A nanobody at this site has to cover a strip of hydrophobic side chains while negotiating a rim that is mostly acidic but has basic residues mixed in. The target is a Uma2 family endonuclease from Selenomonadaceae. All structures and binding effects here are computed, not measured, and may be mistaken.

Target: MDNPSYKDFNEYSYEIINGKIYAMTQPNIQHIRITKNIFRQFDRYLDDKPCEAFSDSLAVFYDETNRKNYVIPDVMIICNRNIIRFNGAYGSPDLIVEVLSSSTAQNDRTLKKDIYEKIGVKEYWIVDINNRLVEVYLNKDGRFETDRFYLYLTDEEIAENDLLPADDRNKVDYEDCIKVSLYDDLYVKLKDIFNNVY

Starting nanobody: QVQLVESGGGLVQPGGSLRLSCVASGFNFRKKFMNWFRQAPGKEREFVAGVTFNGRRTYYADSVKGRFTVSRDDAKNTVYLQMNSLKPEDTGVYYCKRQGARDSDDLWGQGTQVTVSS

A model of the two together, with the target as the first chain:
Amino acid sequence: MDNPSYKDFNEYSYEIINGKIYAMTQPNIQHIRITKNIFRQFDRYLDDKPCEAFSDSLAVFYDETNRKNYVIPDVMIICNRNIIRFNGAYGSPDLIVEVLSSSTAQNDRTLKKDIYEKIGVKEYWIVDINNRLVEVYLNKDGRFETDRFYLYLTDEEIAENDLLPADDRNKVDYEDCIKVSLYDDLYVKLKDIFNNVY
Amino acid sequence: QVQLVESGGGLVQPGGSLRLSCVASGFNFRKKFMNWFRQAPGKEREFVAGVTFNGRRTYYADSVKGRFTVSRDDAKNTVYLQMNSLKPEDTGVYYCKRQGARDSDDLWGQGTQVTVSS
Repeated sequence: MDNPSYKDFNEYSYEIINGKIYAMTQPNIQHIRITKNIFRQFDRYLDDKPCEAFSDSLAVFYDETNRKNYVIPDVMIICNRNIIRFNGAYGSPDLIVEVLSSSTAQNDRTLKKDIYEKIGVKEYWIVDINNRLVEVYLNKDGRFETDRFYLYLTDEEIAENDLLPADDRNKVDYEDCIKVSLYDDLYVKLKDIFNNVY
Repeated sequence: QVQLVESGGGLVQPGGSLRLSCVASGFNFRKKFMNWFRQAPGKEREFVAGVTFNGRRTYYADSVKGRFTVSRDDAKNTVYLQMNSLKPEDTGVYYCKRQGARDSDDLWGQGTQVTVSS
């Protein structure tokens, strides 16, 4: 049985997870915008720092026992530059973001989550476009724990909140920013993540 | 005095139903964002369901969509979780959460045990 060449996989048509080939779906405009919006927040902050952000098309060869296995996360932050090679990263990113589409493959919430947990990814985001929310998992002692669940409120929902008595209006209680654990002062606004996304 | 108290858990057979309640006290419950989480033995706490401050939008983990329904009753300071078609993998401690702007502002209940077993 012929294996696909590494050149074919460098064209980013597939992921190989535990020896199985998974076709990648073509992203729609909402997926592309969210990916770009998150990447820009990381990239701007990291401009003068050792960690580096990546979006789209960087393969992560996560499996030390079988270097043919790889994933292509939507966004990531890598602080150990020694894992970065010409054809991908060989090891664990520090932060990974996966952006779900309108119909999500089981892999992002099960298979990939388990892999990222085991290889030591420190922070994992699952972005649910349809619900305009972000699940954040922090890796504590080799296990992902849901740190926080972030829901983007529309302008209409915010306006309804503003009609409440002042002690009930609390935009801060709805979390308008995600704190990124890698740095003490890196916050990503939900409004910026979902900018121009319907 | 500020607290969330869950109730309604118990032992149920696969395919059965339970209704959980979370009663809030000691703060202005009206217009607060309320979530349910659960934790199985040896696993991380995971999101289950939530409802917005105005009750108009509900959202669910994929594993429970179509089977669970979250709702709120502001007059009773209560959020509910109706759980239908229960499966053994739904077993765990169910927690009610008021999520604050920061971790220090989060409020968790003590939890209620749900066991789905034949």

Numbering is sequential along each chain, not by an antibody scheme. Swaps are always in the binder, and any residue numbered above 118 is the target's. The starting design is the first running best.

G100→K with A101→V against the running best: the predicted advantage goes to the mutant. In CDR3, the glycine's backbone hydrogen bond to target R148 gives way to a lysine that salt-bridges D147 and lies against R148 despite their like charges. The valine packs against D173, which alanine only grazed. These gains apparently outweigh the salt bridges that binder D103 and D106 lose with R148, though neither swap can be credited alone. Both carry forward.

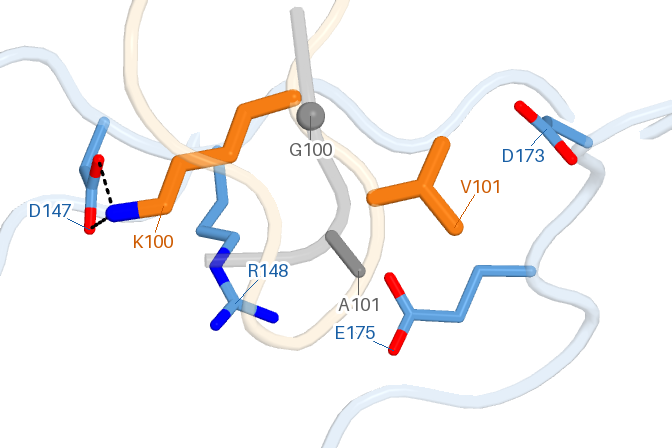
G100→K and A101→V near target D147, R148 and D173, with the old binder laid onto the new pose, old side chains gray, new ones orange and target residues blue. Here and below, any dashes link polar atoms that lie close in one sampled model; the text goes by what most predictions agree on, which may be fewer bonds.

For the complex, K31→I with F53→P is predicted to be roughly affinity-neutral. In CDR1, isoleucine gives up a backbone hydrogen bond to target D173 but spreads its packing from K171 to N170 and V172. In CDR2, proline keeps the phenylalanine's contact with V172 and loses N161. Gains, including a salt bridge from binder R102 to D173, may offset the losses. The running best stays.

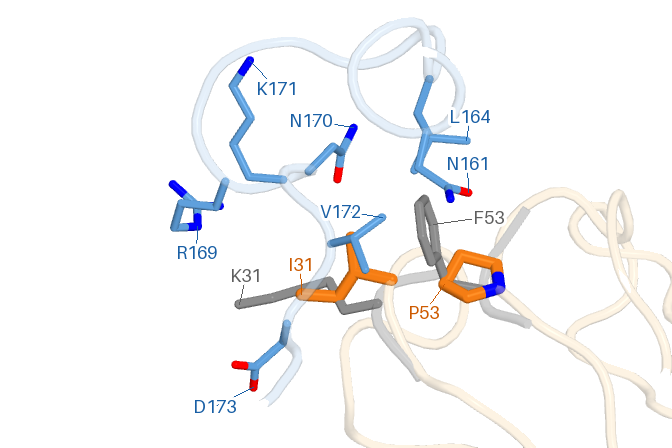
K31→I and F53→P with target N161 and N170 through D173.

Consider R30→I with F53→M, which badly hurts predicted binding. R30, in CDR1, only brushes target D168, while F53 rests on N161 and V172. The mutant cannot be placed reliably on the target, so there are no new contacts to read and no way to divide the blame.

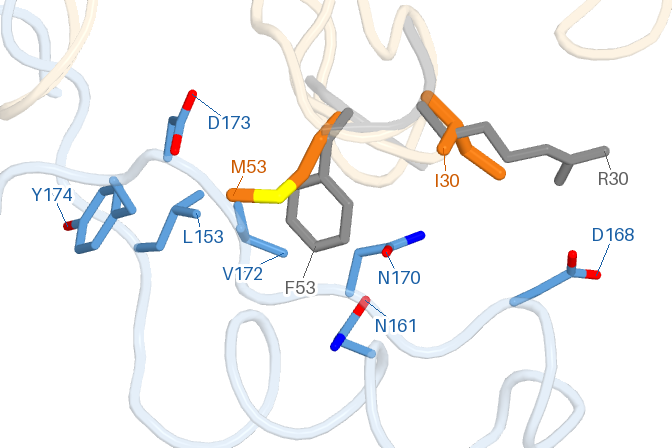
R30→I and F53→M laid onto the earlier pose, near target N161, D168 and V172.

Built from the running best, the R57→E, R102→K mutant is computed to be a far weaker binder, with no dependable pose. In CDR2, R57 normally hydrogen-bonds to the backbone of target N131 and Y152, lies on L151 and salt-bridges E157, which a glutamate would presumably repel. R102, in CDR3, holds E175 through its backbone, as lysine could in principle do.

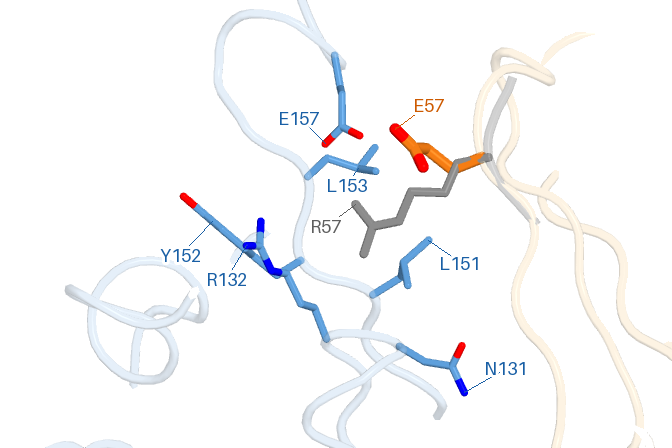
R57→E laid onto the earlier pose, among target N131, L151, Y152 and E157.

With K31→I and F33→Y in CDR1, predicted binding falls. Isoleucine touches target L164, D168 and K171 but lacks the backbone bond to D173, and binder K32 loses its salt bridge there too. Tyrosine keeps the ring's contacts with L151 and L153 but not Y174. K31→I was tolerated earlier, which casts suspicion on the tyrosine without isolating it.

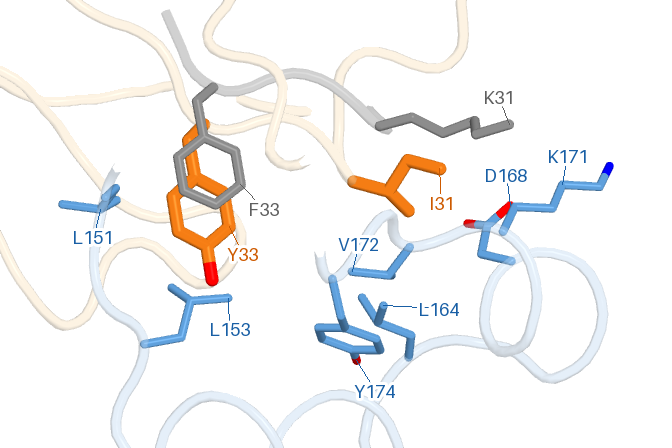
K31→I and F33→Y with target L151, L153, L164, K171 and Y174.

Y59→N with Q99→Y against the running best: a large predicted advantage to the running best. Y59 in CDR2 covers target N131 and L151, and Q99 in CDR3 hydrogen-bonds to the backbone of F149. One swap removes a ring and the other adds one at a polar contact, and the modelled placement becomes uncertain.

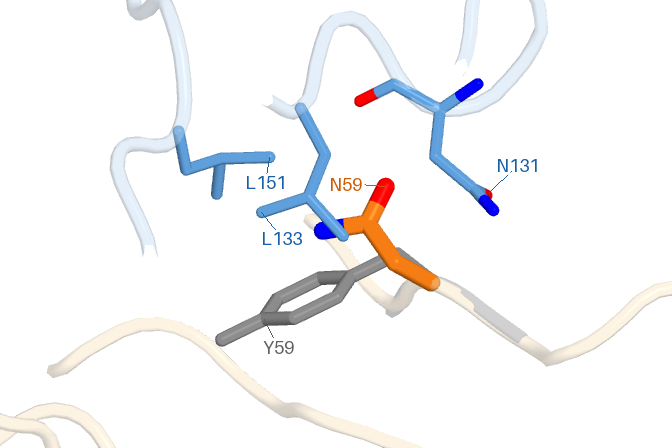
Y59→N laid onto the earlier pose, beside target N131, L133 and L151.

Pairing R30→N with R57→W is predicted to reduce affinity sharply, and no convincing complex emerges. Tryptophan offers plenty of surface, but has neither arginine's charge for target E157 nor its several hydrogen-bond donors. That is a plausible cause, though the swap at 30, near D168, may contribute.

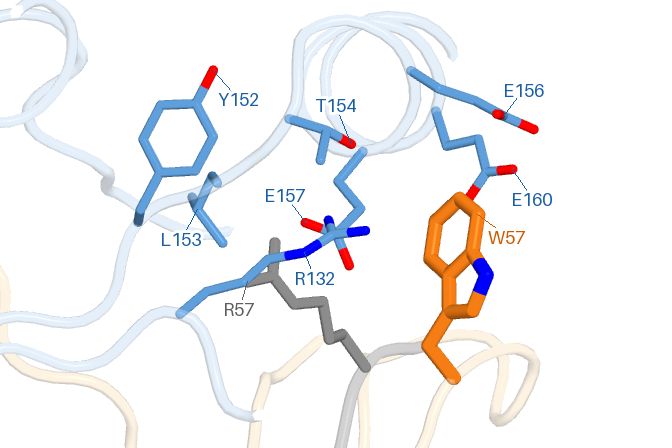
R57→W with target R132, Y152, L153 and E157.

Now take Y59→N by itself. It severely hurts predicted binding and leaves the pose unresolved, so this swap needs no help from Q99→Y to do damage. Asparagine is probably too short and polar to replace the ring lying across target N131 and L151.

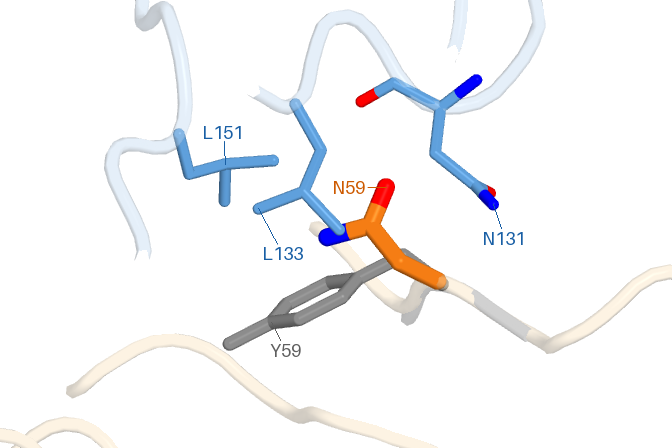
Y59→N alone, laid onto the earlier pose near target N131, L133 and L151.

The R57→A, K100→P mutant comes out as much the weaker binder in prediction, without a trustworthy pose. Alanine cannot reach the arginine's partners, including target E157. Proline removes the charge that pairs with D147 and constrains the CDR3 backbone. Either could account for the drop.

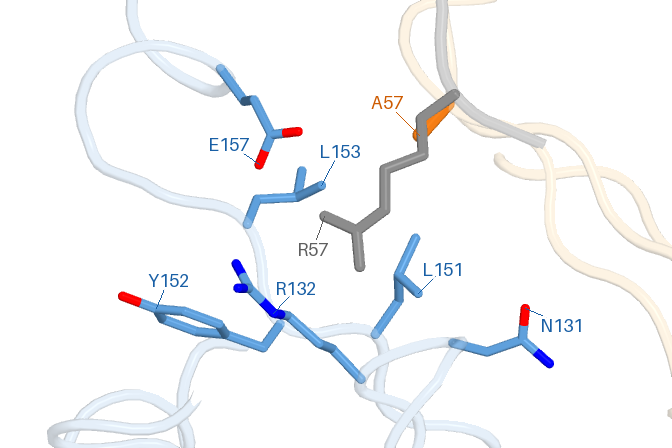
R57→A laid onto the earlier pose, facing target N131, Y152 and E157.

With R57→H and R102→N in place, predicted binding falls steeply, and the binder's position is again unclear. Histidine is shorter and mostly neutral, so it seems unlikely to span target N131, Y152 and E157, while the fate of the backbone bond from 102 to E175 is unknown. Every replacement of R57 fares badly, though always alongside a second swap.

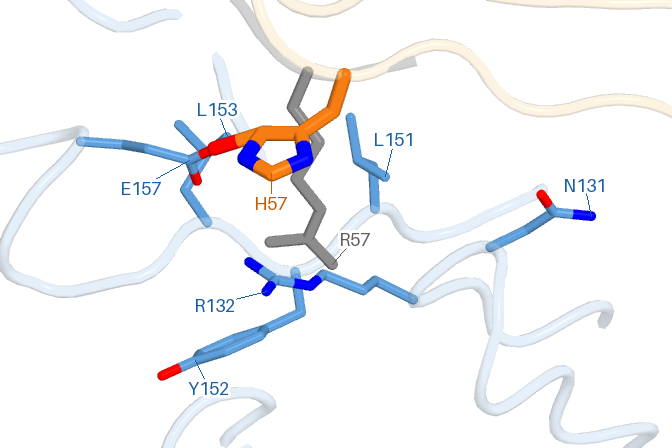
R57→H with target N131, L151, Y152 and E157.

R30→Y against the running best: the predicted advantage stays with the running best. The mutant has no well-defined pose, although the arginine merely skims target D168. The contacts don't explain this, but it warns that position 30 may have mattered in the earlier pairs.

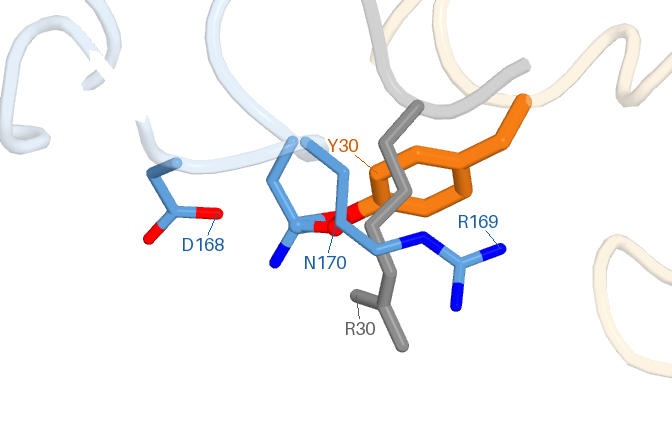
R30→Y beside target D168, R169 and N170.

In the modelled complex, R30→S with Q99→F is strongly affinity-reducing, and no reliable arrangement is found. Serine removes the charge near target D168, and a phenylalanine side chain cannot make glutamine's hydrogen bond to the F149 backbone. Their effects cannot be separated here.

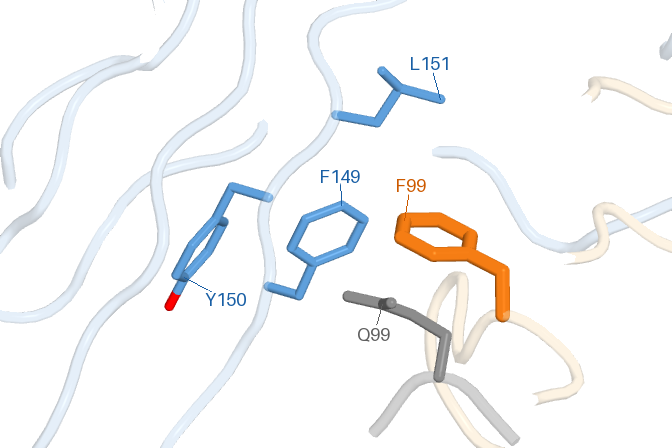
Q99→F beside target F149, Y150 and L151.

Let's look at F53→I, which hurts predicted binding. Isoleucine keeps the ring's contacts with target N161 and V172 and adds L164. Nearby, binder F33 picks up V172 while K31 lets go of K171. That exchange offers no clear reason for the loss.

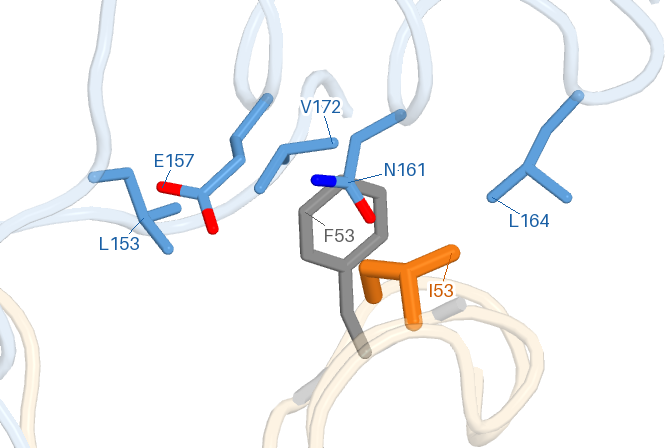
F53→I among target N161, L164 and V172.

Made from the running best, the S104→E mutant is predicted to be the stronger binder. This CDR3 serine has no steady partner, and the glutamate sits near target D173, a like charge that should be unfavorable. The contacts leave the gain unexplained, but E104 carries forward.

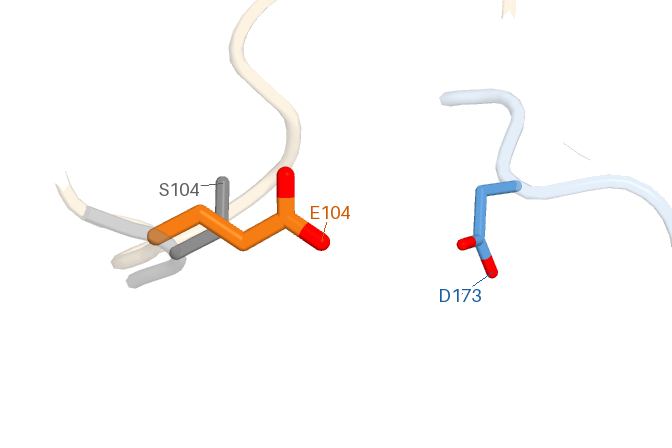
S104→E near target D173.

With R56→K in CDR2, predicted binding stays about level. Lysine packs against target E160 and salt-bridges it just as arginine does, suggesting that either long cation will serve. The running best keeps R56.

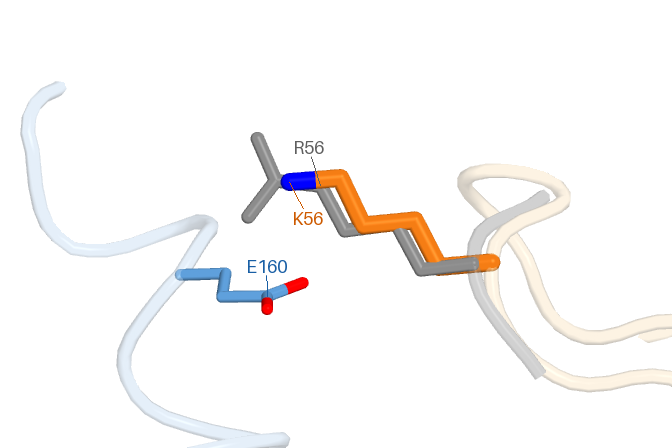
R56→K beside target E160.

T52→L with N54→G against the running best: advantage to the mutant in predicted binding. In CDR2, threonine hardly reaches target L151 and L153, whereas leucine settles against L153 and E157. Glycine surrenders the asparagine's hydrogen bond to E160. The pose shifts, with binder N28 gaining P165 and D167 and K31 bonding to N161, while F33 leaves L153 and Y174 and F53 leaves V172. Better filling and a more flexible loop may both help, and both swaps are kept.

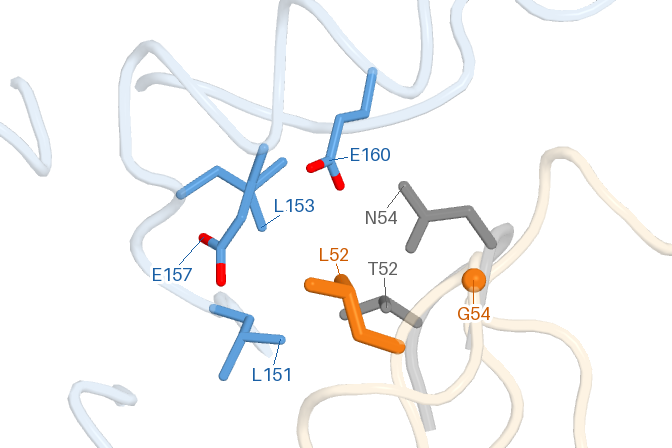
T52→L and N54→G with target L151, L153, E157 and E160.

Together, N28→I and V101→G are computed to reduce affinity. In CDR1, isoleucine loses the asparagine's hydrogen bond to the target P165 backbone and its contact with D167. Glycine scarcely meets the stretch from V172 to E175 that valine covers. The pose moves, restoring binder F33's packing but costing K31 its hydrogen bonds to N161 and L164, so the damage may be spread across both loops.

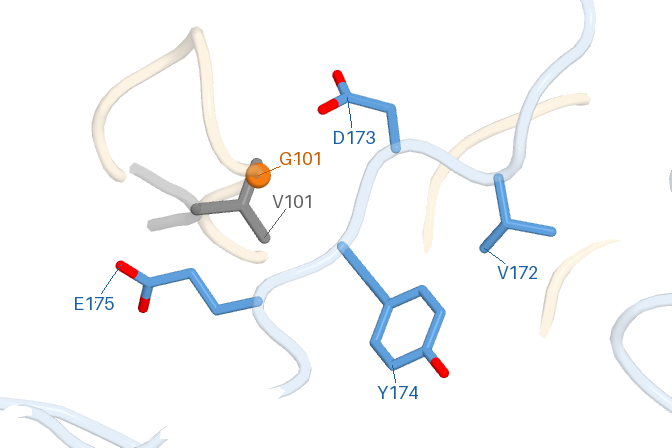
V101→G beside target V172 through E175.

Turn to L52→R with F53→K, which greatly hurts predicted binding and yields no credible pose. Both original side chains lie against target L153 and E157, and F53 also meets N161. Although E157 is acidic, two more cations beside binder R56 and R57 probably crowd the loop with charge while stripping the hydrophobic cover from L153.

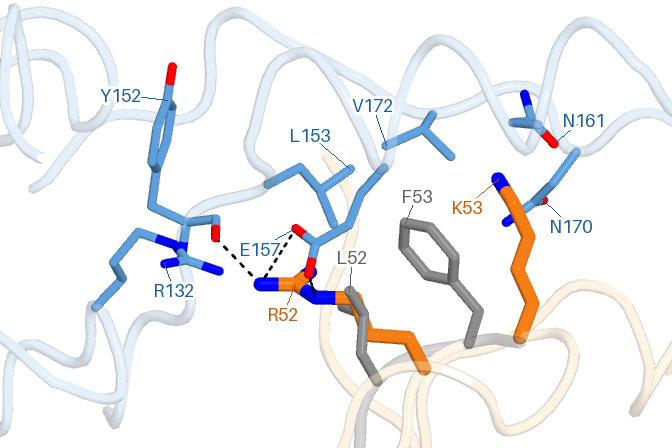
L52→R and F53→K with target L153, E157 and N161.

The best design overall carries T52→L, N54→G, G100→K, A101→V and S104→E. It is predicted to bind far better than the start, with moderate confidence in the modelled interface.

Final nanobody: QVQLVESGGGLVQPGGSLRLSCVASGFNFRKKFMNWFRQAPGKEREFVAGVLFGGRRTYYADSVKGRFTVSRDDAKNTVYLQMNSLKPEDTGVYYCKRQKVRDEDDLWGQGTQVTVSS

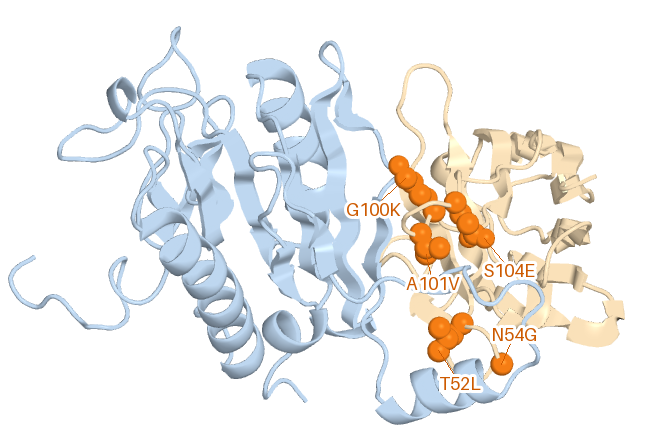
The whole final complex, with the target pale blue, the binder pale orange and side chains that differ from the start as orange spheres.

The predictions favor a binder whose CDR2 covers the target's hydrophobic strip and pairs with the acids next to it. The clearest case is tyrosine at 59, over target N131, F149 and L151. Arginine at 57 appears important for reaching both the target backbone and E157, while either arginine or lysine at 56 suits E160. Leucine at 52, in company with glycine at 54, fits against L153. At 53 phenylalanine is preferred to isoleucine, although proline is tolerated in one pairing.

Around that center, the favored design uses N28, K31 and Q99 to hydrogen-bond to the target backbone, V101 to cover V172 through E175, and K31, K32 and R102 to pair with the acids from D173 to D176. Binder E104 ends up salt-bridged to target K171, whereas K100 no longer bridges D147. The predictions argue against shrinking Y59 to asparagine and against replacing R30, however idle it looks. On the weaker evidence of paired swaps, they also disfavor losing R57, putting aromatics at 99, and placing positive charges at 52 and 53.